The starting design is an antibody Fv that sits against the strands and adjoining loops of its target, a DUF4258 domain-containing protein from Gammaproteobacteria. The heavy chain (HC) makes most of the contact, and the light chain (LC) contributes through CDR-L3. All structures here are computed, and each effect on binding is a prediction drawn from the modelled interface rather than a measurement.

Target sequence: MEKTEPSVISEFPLSIQSAKNLIRDLSENHSTRIKFSKHARERLLERDITLTQVFSVLSSRSSRFFEQPWLTPSGDWAMSLEGIAAGDSIRIPLVLKRLESDPSVLIITVIGL

Starting design: VH: QVQLQESGPGLVKPSETLSLTCTVSGFSEYFTIDHWVRQAPGKGLEWLGVIEPDDSTLYNTPFTSRLTISVDTSKNQFSLKLSSVTAADTAVYYCARQEGPTREHWGQGTLVTVSS VL: EIVLTQSPDFQSVTPKEKVTITCRASQSVSGLLHWYQQKPDQSPKLLIKHVTTLASGIPSRFSGSGSGTDFTLTINSLEAEDAATYYCQQSGIGTITFGQGTKLEIK

Predicted starting complex, target first:
Amino acid sequence: MEKTEPSVISEFPLSIQSAKNLIRDLSENHSTRIKFSKHARERLLERDITLTQVFSVLSSRSSRFFEQPWLTPSGDWAMSLEGIAAGDSIRIPLVLKRLESDPSVLIITVIGL
Amino acid sequence: QVQLQESGPGLVKPSETLSLTCTVSGFSEYFTIDHWVRQAPGKGLEWLGVIEPDDSTLYNTPFTSRLTISVDTSKNQFSLKLSSVTAADTAVYYCARQEGPTREHWGQGTLVTVSS
Amino acid sequence: EIVLTQSPDFQSVTPKEKVTITCRASQSVSGLLHWYQQKPDQSPKLLIKHVTTLASGIPSRFSGSGSGTDFTLTINSLEAEDAATYYCQQSGIGTITFGQGTKLEIK
Repeated sequence: MEKTEPSVISEFPLSIQSAKNLIRDLSENHSTRIKFSKHARERLLERDITLTQVFSVLSSRSSRFFEQPWLTPSGDWAMSLEGIAAGDSIRIPLVLKRLESDPSVLIITVIGL
Repeated sequence: QVQLQESGPGLVKPSETLSLTCTVSGFSEYFTIDHWVRQAPGKGLEWLGVIEPDDSTLYNTPFTSRLTISVDTSKNQFSLKLSSVTAADTAVYYCARQEGPTREHWGQGTLVTVSS
Repeated sequence: EIVLTQSPDFQSVTPKEKVTITCRASQSVSGLLHWYQQKPDQSPKLLIKHVTTLASGIPSRFSGSGSGTDFTLTINSLEAEDAATYYCQQSGIGTITFGQGTKLEIK
């Protein structure tokens, strides 16, 4: 697996495909850029949803947006990704941050469906 | 259902700090944007600032030196502090929560009068 | 800073007529233009998001249009309950601003 800096995105508005591609790249090749809010970490402890399941949904081509990307006041992009991992249906609200400079993902929470 | 309620003193003396709290009832597990907006008597709406789930804040330019927005997740509250107030800061103050691109919840507003 | 200028400031209108309110931005807002309604002694209420998308529970007589710097709110058949002040708002990167408002009264 080649270790390089992640691609930045200057596209505006952010397309669904660009968002999925970046999330997959970050989760597969730059996993230290996947950050979890305090609330998300607490939810992982409470719900029997594992970190491995979260990364599976982030990287899967079969995952779909429950909530398509929308622009935040800070200039980041909020969305909700939904998929199935290890038999569980999971929804992951998240934010793509700093797309043009230093991309990262903040996981807001993890929802078992 | 999400409901918002502003609370705080209705009268503040000039040069002091205006302090308000918005209490949110109900639960949201999504990315939320928490806003403060004000309206001087007989005037239009003025956006003050926002706080996001990562505690990032964005303030309207005239207020950057005087305004602090903060959150207390254990109490499901977010707060406004506006320092060095004058009579020009007399307004109805609204809190609002945006839960996605099209869903918003507003408090009923609270009048704060700045007067000696 | 992006300035939003609404027109008119005030309009007195007969029920059942079509009402048009315009909003001009000092620079392009890339479709991040929204409309709010505020009735007397009430909080603002979102009507339309992203130029054309009706918020939940908003009657279909409200519609929005426009692009770039010029935007329009239309009420196709005015109802008495539509007497209110209407604001446009933009939410571009790093800024959120409101127009000055358009007060709508019923004749």

Numbering is sequential along each chain, without an antibody scheme. Binder residues carry HC or LC, and all others belong to the target.

In CDR-H1, HC Phe31 lies on a largely nonpolar patch formed by target Trp70, Thr72, Ala78, Val95 and Ile108, while HC Phe27 meets His39 in a helix. HC Ile33, HC Val50 and HC Leu58 gather around the target loop at Pro73, to which LC Gly94 makes a backbone hydrogen bond. HC Glu52 hydrogen-bonds to Ser74, and CDR-H3 rests against Glu67 and Trp70. This design is the first template, the running best on which each trial is built and against which it is judged.

## Trial 1: HC Glu29Trp + HC Tyr30Thr

HC Glu29 forms a salt bridge with Arg43, hydrogen-bonds to Thr109 and touches Ile111. HC Tyr30 lies against Phe66, Arg91 and Pro93, hydrogen-bonding to the arginine. With both changes, the complex is predicted to stay about as stable as before, so the template stands. HC Trp29 meets His39 and Ile111, and HC Thr30 hydrogen-bonds to Glu67, which HC Pro101 no longer touches. The new contacts may roughly repay those lost.

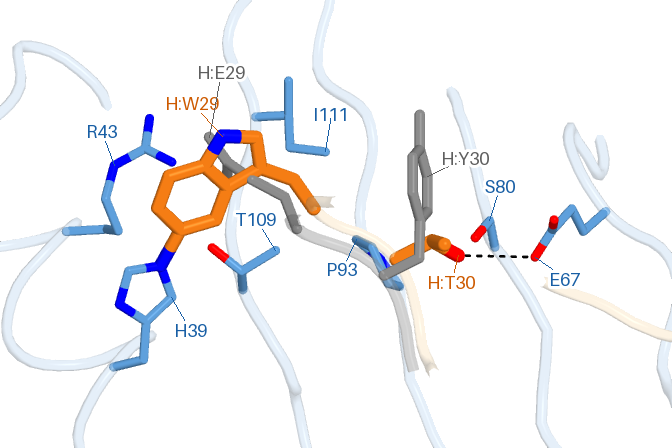
HC Glu29Trp + HC Tyr30Thr, with old side chains in gray, new ones in orange, and target residues including His39, Arg43, Glu67 and Ile111 in blue. Only one of the repeated predictions is pictured each time, with dashes for its possible hydrogen bonds; the description keeps to bonds found in a majority of the models.

## Trial 2: HC Phe31Tyr + LC Gly92Tyr

HC Phe31 occupies the patch around Trp70, whereas LC Gly92 has no consistent partner. According to the structural model, the pair increases binding, and it enters the template. HC Tyr31 keeps the same neighbours, and LC Tyr92 makes no lasting contact. Elsewhere, HC Glu29 loses its bridge to Arg43, and HC Glu52 is no longer close to Asp76. Relief of that repulsion may help, but neither change can be credited alone.

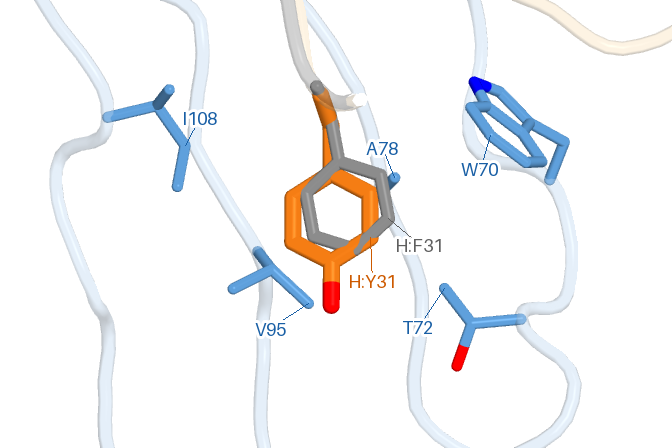
HC Phe31Tyr among target Trp70, Thr72, Ala78, Val95 and Ile108.

## Trial 3: HC Glu29Tyr + HC Gln98His

HC Glu29 now pairs with Arg47 and still meets Thr109 and Ile111, while HC Gln98 grazes Trp70. The prediction for this pair is reduced binding, and it is set aside. HC Tyr29 retains only Ile111, and HC His98 has no stable contact. Lost polar bonds may contribute, although trial 1 removes the same glutamate at no net cost, so the cause is uncertain.

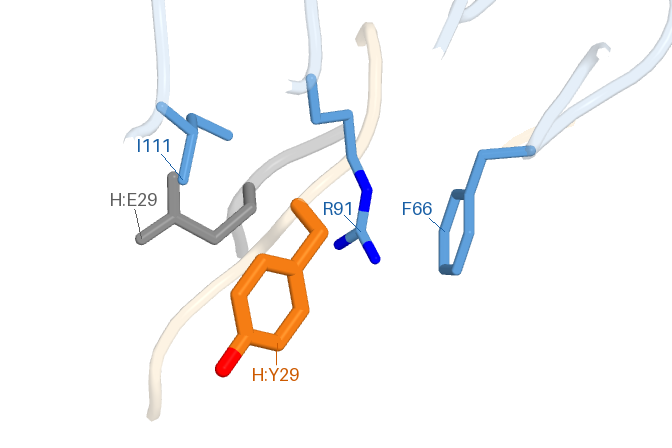
HC Glu29Tyr near target Phe66, Arg91 and Ile111, with the old binder laid onto the new pose.

## Trial 4: LC Gly94Trp

LC Gly94 bonds backbone to backbone with Pro73. The tryptophan variant's modelled engagement with the target fades, so glycine stays. The hydrogen bond survives, and the indole adds contact with Ser74, so the contacts alone do not explain the loss. So large a ring may be awkward to accommodate beside this loop.

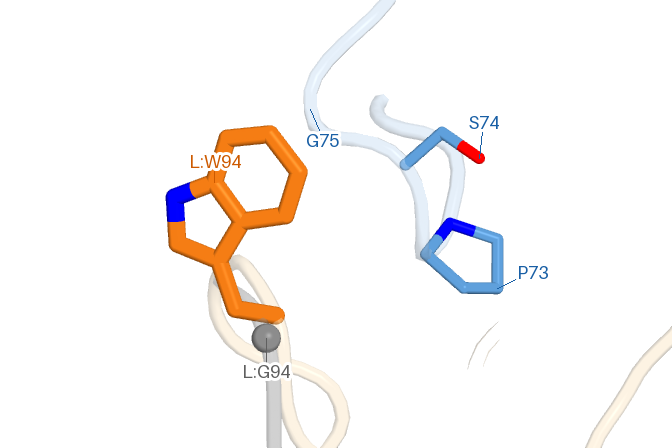
LC Gly94Trp beside target Pro73, Ser74 and Gly75.

## Trial 5: HC Asp54Tyr + HC Gln98Phe

HC Asp54 forms a salt bridge with Lys97 but also sits near the like-charged Asp76, and HC Gln98 skims Trp70. The variant's predicted affinity is about level with the template's, and it is not kept. HC Tyr54 lies on Leu106, and HC Phe98 finds no partner. LC Tyr92 and LC Ile93 reach Phe12, while HC Tyr31 loses Trp70 and HC Leu58 loses Pro73. An attraction and a repulsion disappear together, and the shifts in packing may likewise cancel.

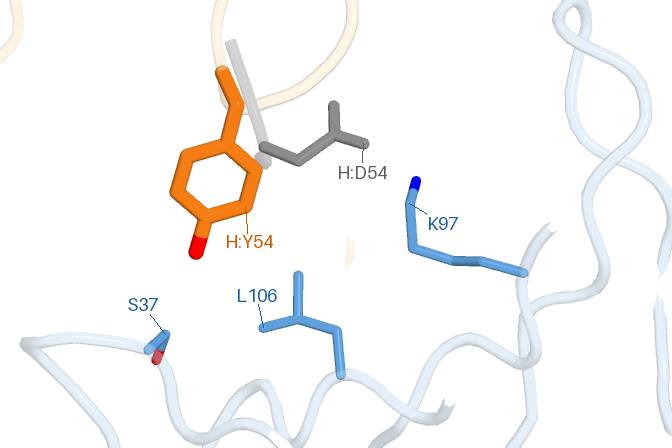
HC Asp54Tyr with target Ser37, Lys97 and Leu106.

## Trial 6: HC Tyr30Phe + LC Ser30Tyr

HC Tyr30 contacts Phe66 and Pro93 and hydrogen-bonds to Arg91, while LC Ser30 only just reaches Phe12. Owing to these changes, the complex is predicted to strengthen, and both are carried forward. HC Phe30, lacking the hydroxyl, gives up its old partners and rests on Glu67. LC Tyr30 settles against Phe12. This pairing of aromatic rings is a plausible source of the gain, though the trial does not separate the two changes.

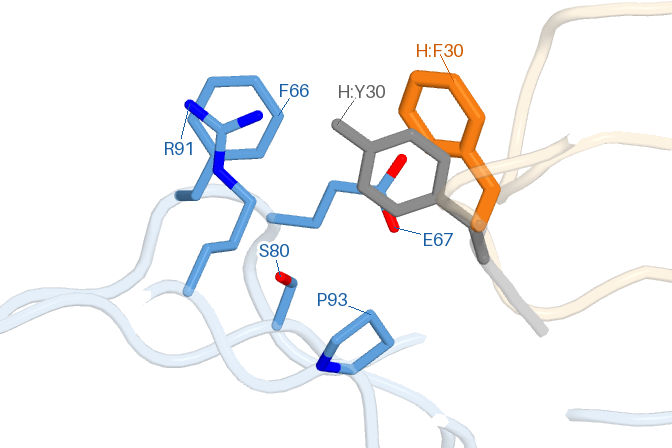
HC Tyr30Phe with target Phe66, Glu67, Arg91 and Pro93.

## Trial 7: HC Pro101Tyr

HC Pro101, in CDR-H3, leans on Trp70. The model indicates that tyrosine increases binding, and the change joins the template. HC Tyr101 lies against both Trp70 and Glu67 and makes a backbone hydrogen bond to the latter, while HC Phe30 gains Phe66. Proline has no amide hydrogen to donate, so this single change probably supplies both a backbone donor and a broader surface for the target strand.

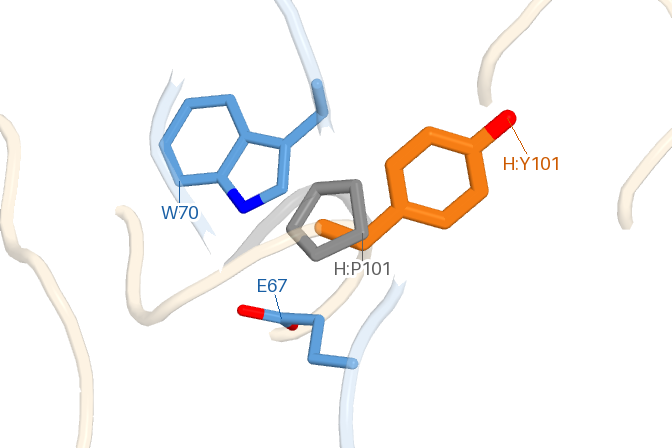
HC Pro101Tyr with target Glu67 and Trp70.

## Trial 8: LC Ser91Thr

LC Ser91 has no persistent contact with the target. The computed verdict on threonine is essentially unchanged binding, and serine remains. LC Thr91 also stays clear of the target, which presumably leaves its extra methyl group nothing to contribute.

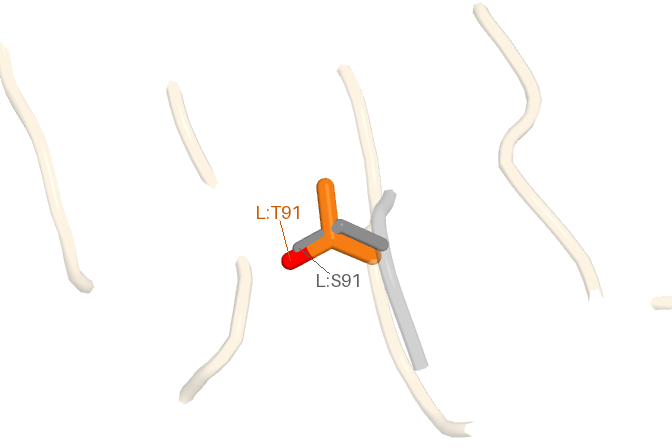
LC Ser91Thr, with no target residue close enough to be drawn.

## Trial 9: HC Glu29Asp

In the current template, HC Glu29 rests against Ile111 alone. The aspartate variant's engagement is expected to remain steady, and the template is unaltered. The shorter acid keeps the same contact, suggesting that the extra reach of glutamate matters little here.

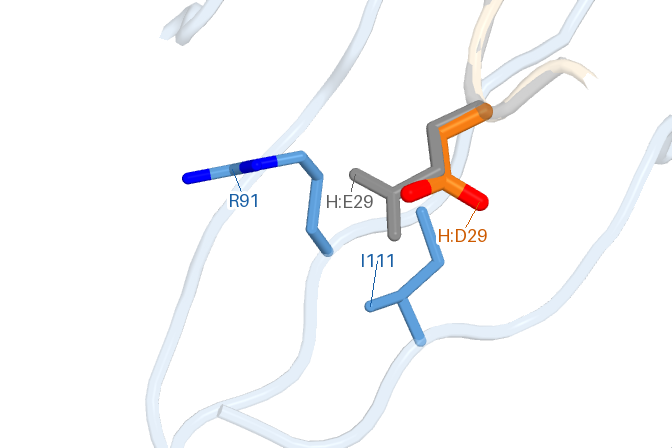
HC Glu29Asp near target Arg91 and Ile111.

## Trial 10: HC Tyr101Pro + LC Ile93Lys

HC Tyr101 engages Glu67 and Trp70, and LC Ile93 lies against Leu71 and Gly75. The variant shows a large loss of predicted affinity and is discarded. HC Pro101 still touches both partners but lacks the backbone hydrogen bond, and LC Lys93 only brushes Leu71. Reversing trial 7 probably accounts for part of the loss, and putting a charge in place of nonpolar packing may add to it.

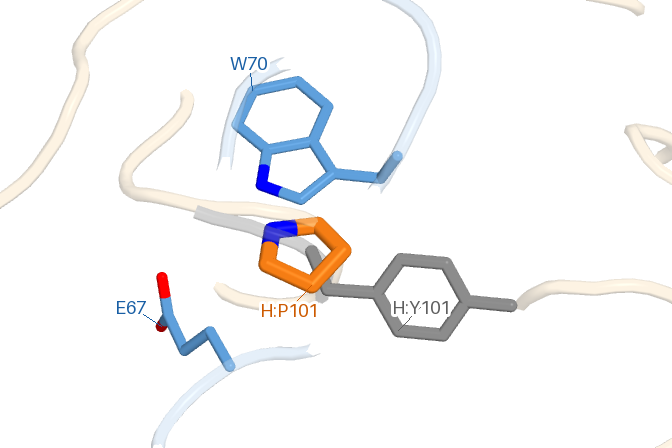
HC Tyr101Pro with target Glu67 and Trp70.

## Trial 11: HC Pro53Ala + HC Leu58Ile

In CDR-H2, HC Pro53 grazes Ile108 and HC Leu58 rests on Pro73. With these two changes the modelled complex strengthens, and the variant becomes the template. HC Ala53 and HC Ile58 reproduce the old contacts, while HC Val50 loses Pro73, so the contacts offer no explanation. The loop may settle more comfortably without proline, but this is conjecture.

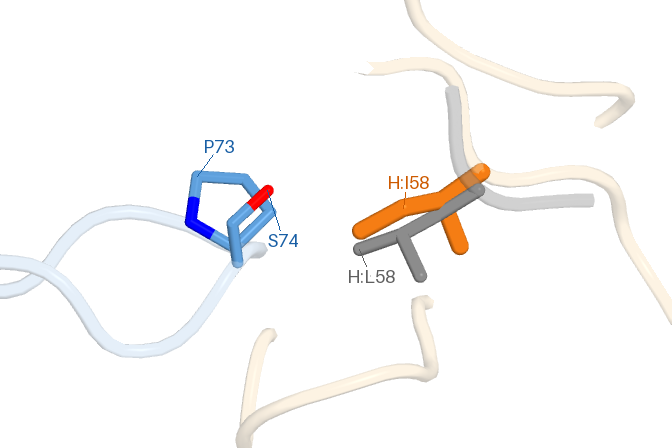
HC Leu58Ile beside target Pro73 and Ser74.

## Trial 12: LC Leu32Val

LC Leu32 makes marginal contact with Leu71. According to the model, valine leaves binding about the same, and it is not adopted. LC Val32 falls short of the target, LC Tyr92 gains Phe12, and HC Glu52 loses its packing against Pro73. The leucine's contact is probably too light to matter.

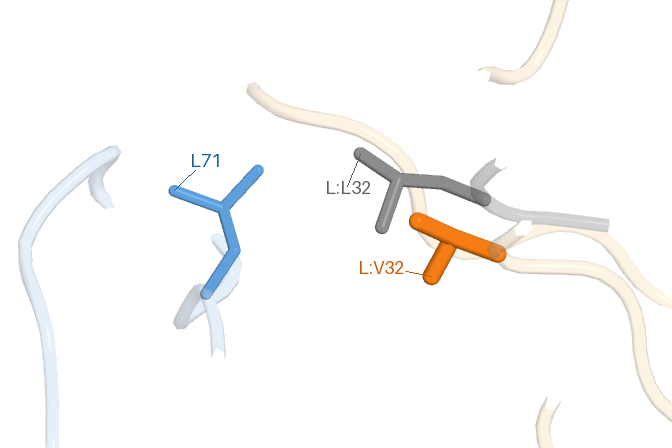
LC Leu32Val near target Leu71.

## Trial 13: HC Phe30His + HC Gly100Pro

HC Phe30 lies on Phe66 and Glu67, and HC Gly100 lightly touches Glu67 and Trp70. Here the prediction is sharply reduced binding, and the template holds. HC His30 hydrogen-bonds to Glu67 but loses Phe66. HC Pro100 presses against Glu67 and Trp70, while HC Tyr101 loses both its backbone bond and its contact with Trp70. Proline may distort CDR-H3 at its neighbour's expense, although the histidine could share responsibility.

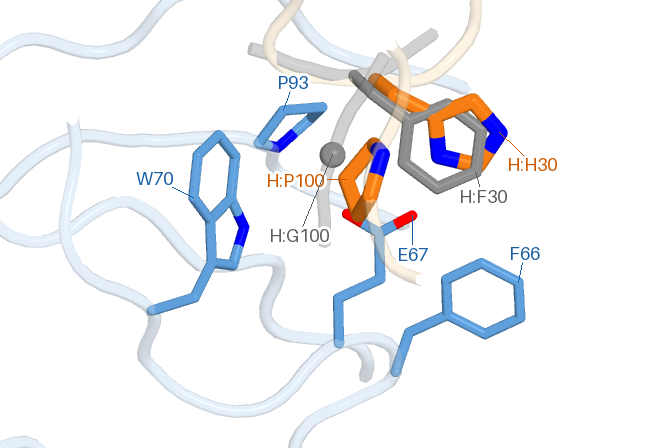
HC Phe30His + HC Gly100Pro with target Phe66, Glu67, Trp70 and Pro93.

## Trial 14: HC Tyr101Phe + LC Gly94Asp

HC Tyr101 covers Glu67 and Trp70, and LC Gly94 bonds to Pro73. This variant's predicted engagement remains steady, and neither change is kept. Both backbone hydrogen bonds persist, and HC Phe101 still lies on Trp70, though no longer on Glu67. The tyrosine hydroxyl therefore seems dispensable, and LC position 94 appears to accept a modest side chain more readily than tryptophan.

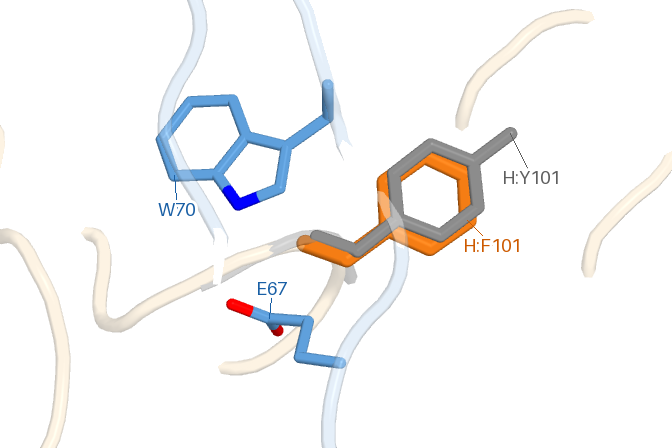
HC Tyr101Phe with target Glu67 and Trp70.

## Trial 15: HC Ile58Leu + HC Thr102Lys

HC Ile58 touches Pro73, and HC Thr102 has no regular partner. Predicted affinity is on a par with the template, which is retained. HC Leu58 keeps Pro73, and HC Lys102 stays unengaged. Either aliphatic isomer seems to serve, hinting that HC Pro53Ala matters more in trial 11, although the accompanying lysine prevents a clean comparison.

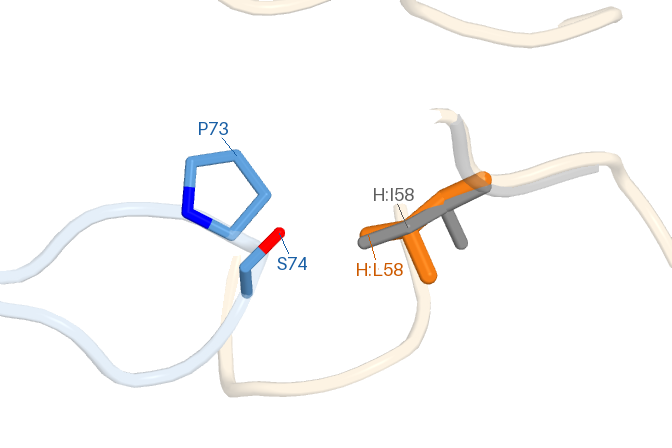
HC Ile58Leu beside target Pro73 and Ser74.

## Trial 16: HC Gly100Lys + HC Tyr101Phe

HC Gly100 skims Glu67 and Trp70, both of which HC Tyr101 contacts more fully. Owing to this pair, the computed complex weakens greatly, and the variant is dropped. HC Lys100 only grazes Phe66 and Glu67, forming no salt bridge, while HC Phe101 keeps the backbone bond and Trp70. Contacts appear elsewhere with Thr72, Pro73 and Phe12, but HC Phe30 loses Glu67 and HC Tyr31 loses Trp70. Since HC Tyr101Phe is tolerated in trial 14, lysine is the likelier cause, perhaps because its bulk unsettles CDR-H1.

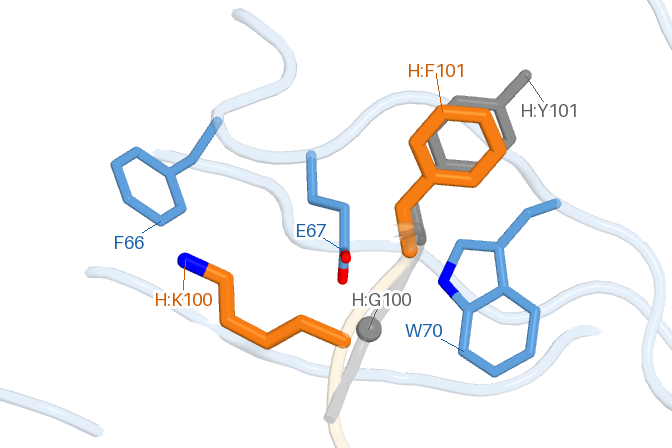
HC Gly100Lys + HC Tyr101Phe with target Phe66, Glu67 and Trp70.

## The resulting design and the target's preferences

The best design is the template from trial 11. It carries HC Tyr30Phe + HC Phe31Tyr + HC Pro53Ala + HC Leu58Ile + HC Pro101Tyr + LC Ser30Tyr + LC Gly92Tyr. Its predicted binding is far better than that of the starting design, and its interface is modelled with confidence.

Final design: VH: QVQLQESGPGLVKPSETLSLTCTVSGFSEFYTIDHWVRQAPGKGLEWLGVIEADDSTIYNTPFTSRLTISVDTSKNQFSLKLSSVTAADTAVYYCARQEGYTREHWGQGTLVTVSS VL: EIVLTQSPDFQSVTPKEKVTITCRASQSVYGLLHWYQQKPDQSPKLLIKHVTTLASGIPSRFSGSGSGTDFTLTINSLEAEDAATYYCQQSYIGTITFGQGTKLEIK

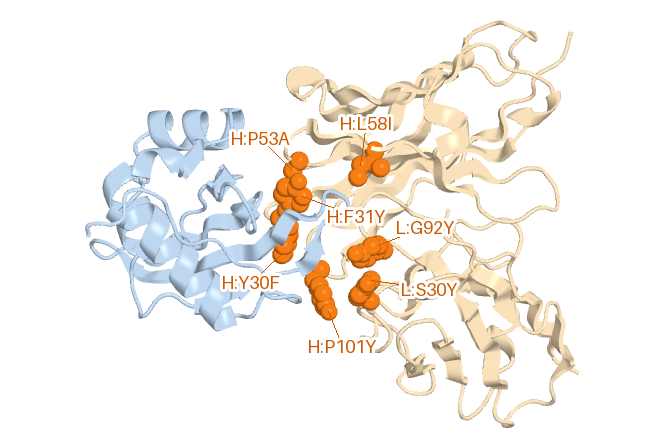
The whole final complex, with the target in pale blue, the binder in pale orange, and side chains that differ from the start as orange spheres.

The predictions favor aromatic side chains across the target's strands: HC Tyr31 on the Trp70 patch, HC Phe30 on Phe66 and Glu67, and tyrosine or phenylalanine at HC position 101, with its backbone free to bond to Glu67. HC Pro101Tyr is the only gain isolated by a single change. A further ring, LC Tyr30, covers Phe12. Around the Pro73 loop, the favored design places aliphatic residues at HC positions 33 and 58 and LC position 93, with hydrogen bonds from HC Glu52 and the backbone of LC Gly94. Salt bridges join HC Arg103 to Glu67, HC Glu29 to Arg91 and HC Asp54 to Lys97, though the last two binder residues appear replaceable in some combinations.

The predictions disfavor proline at HC position 101 and tryptophan at LC position 94. On the less direct evidence of paired changes, they also favor keeping glycine at HC position 100 and avoiding lysine at LC position 93. Added contact is not enough in itself, and the modelled interface fares best when the aromatic packing around Trp70 and the backbone bond to Glu67 are preserved together.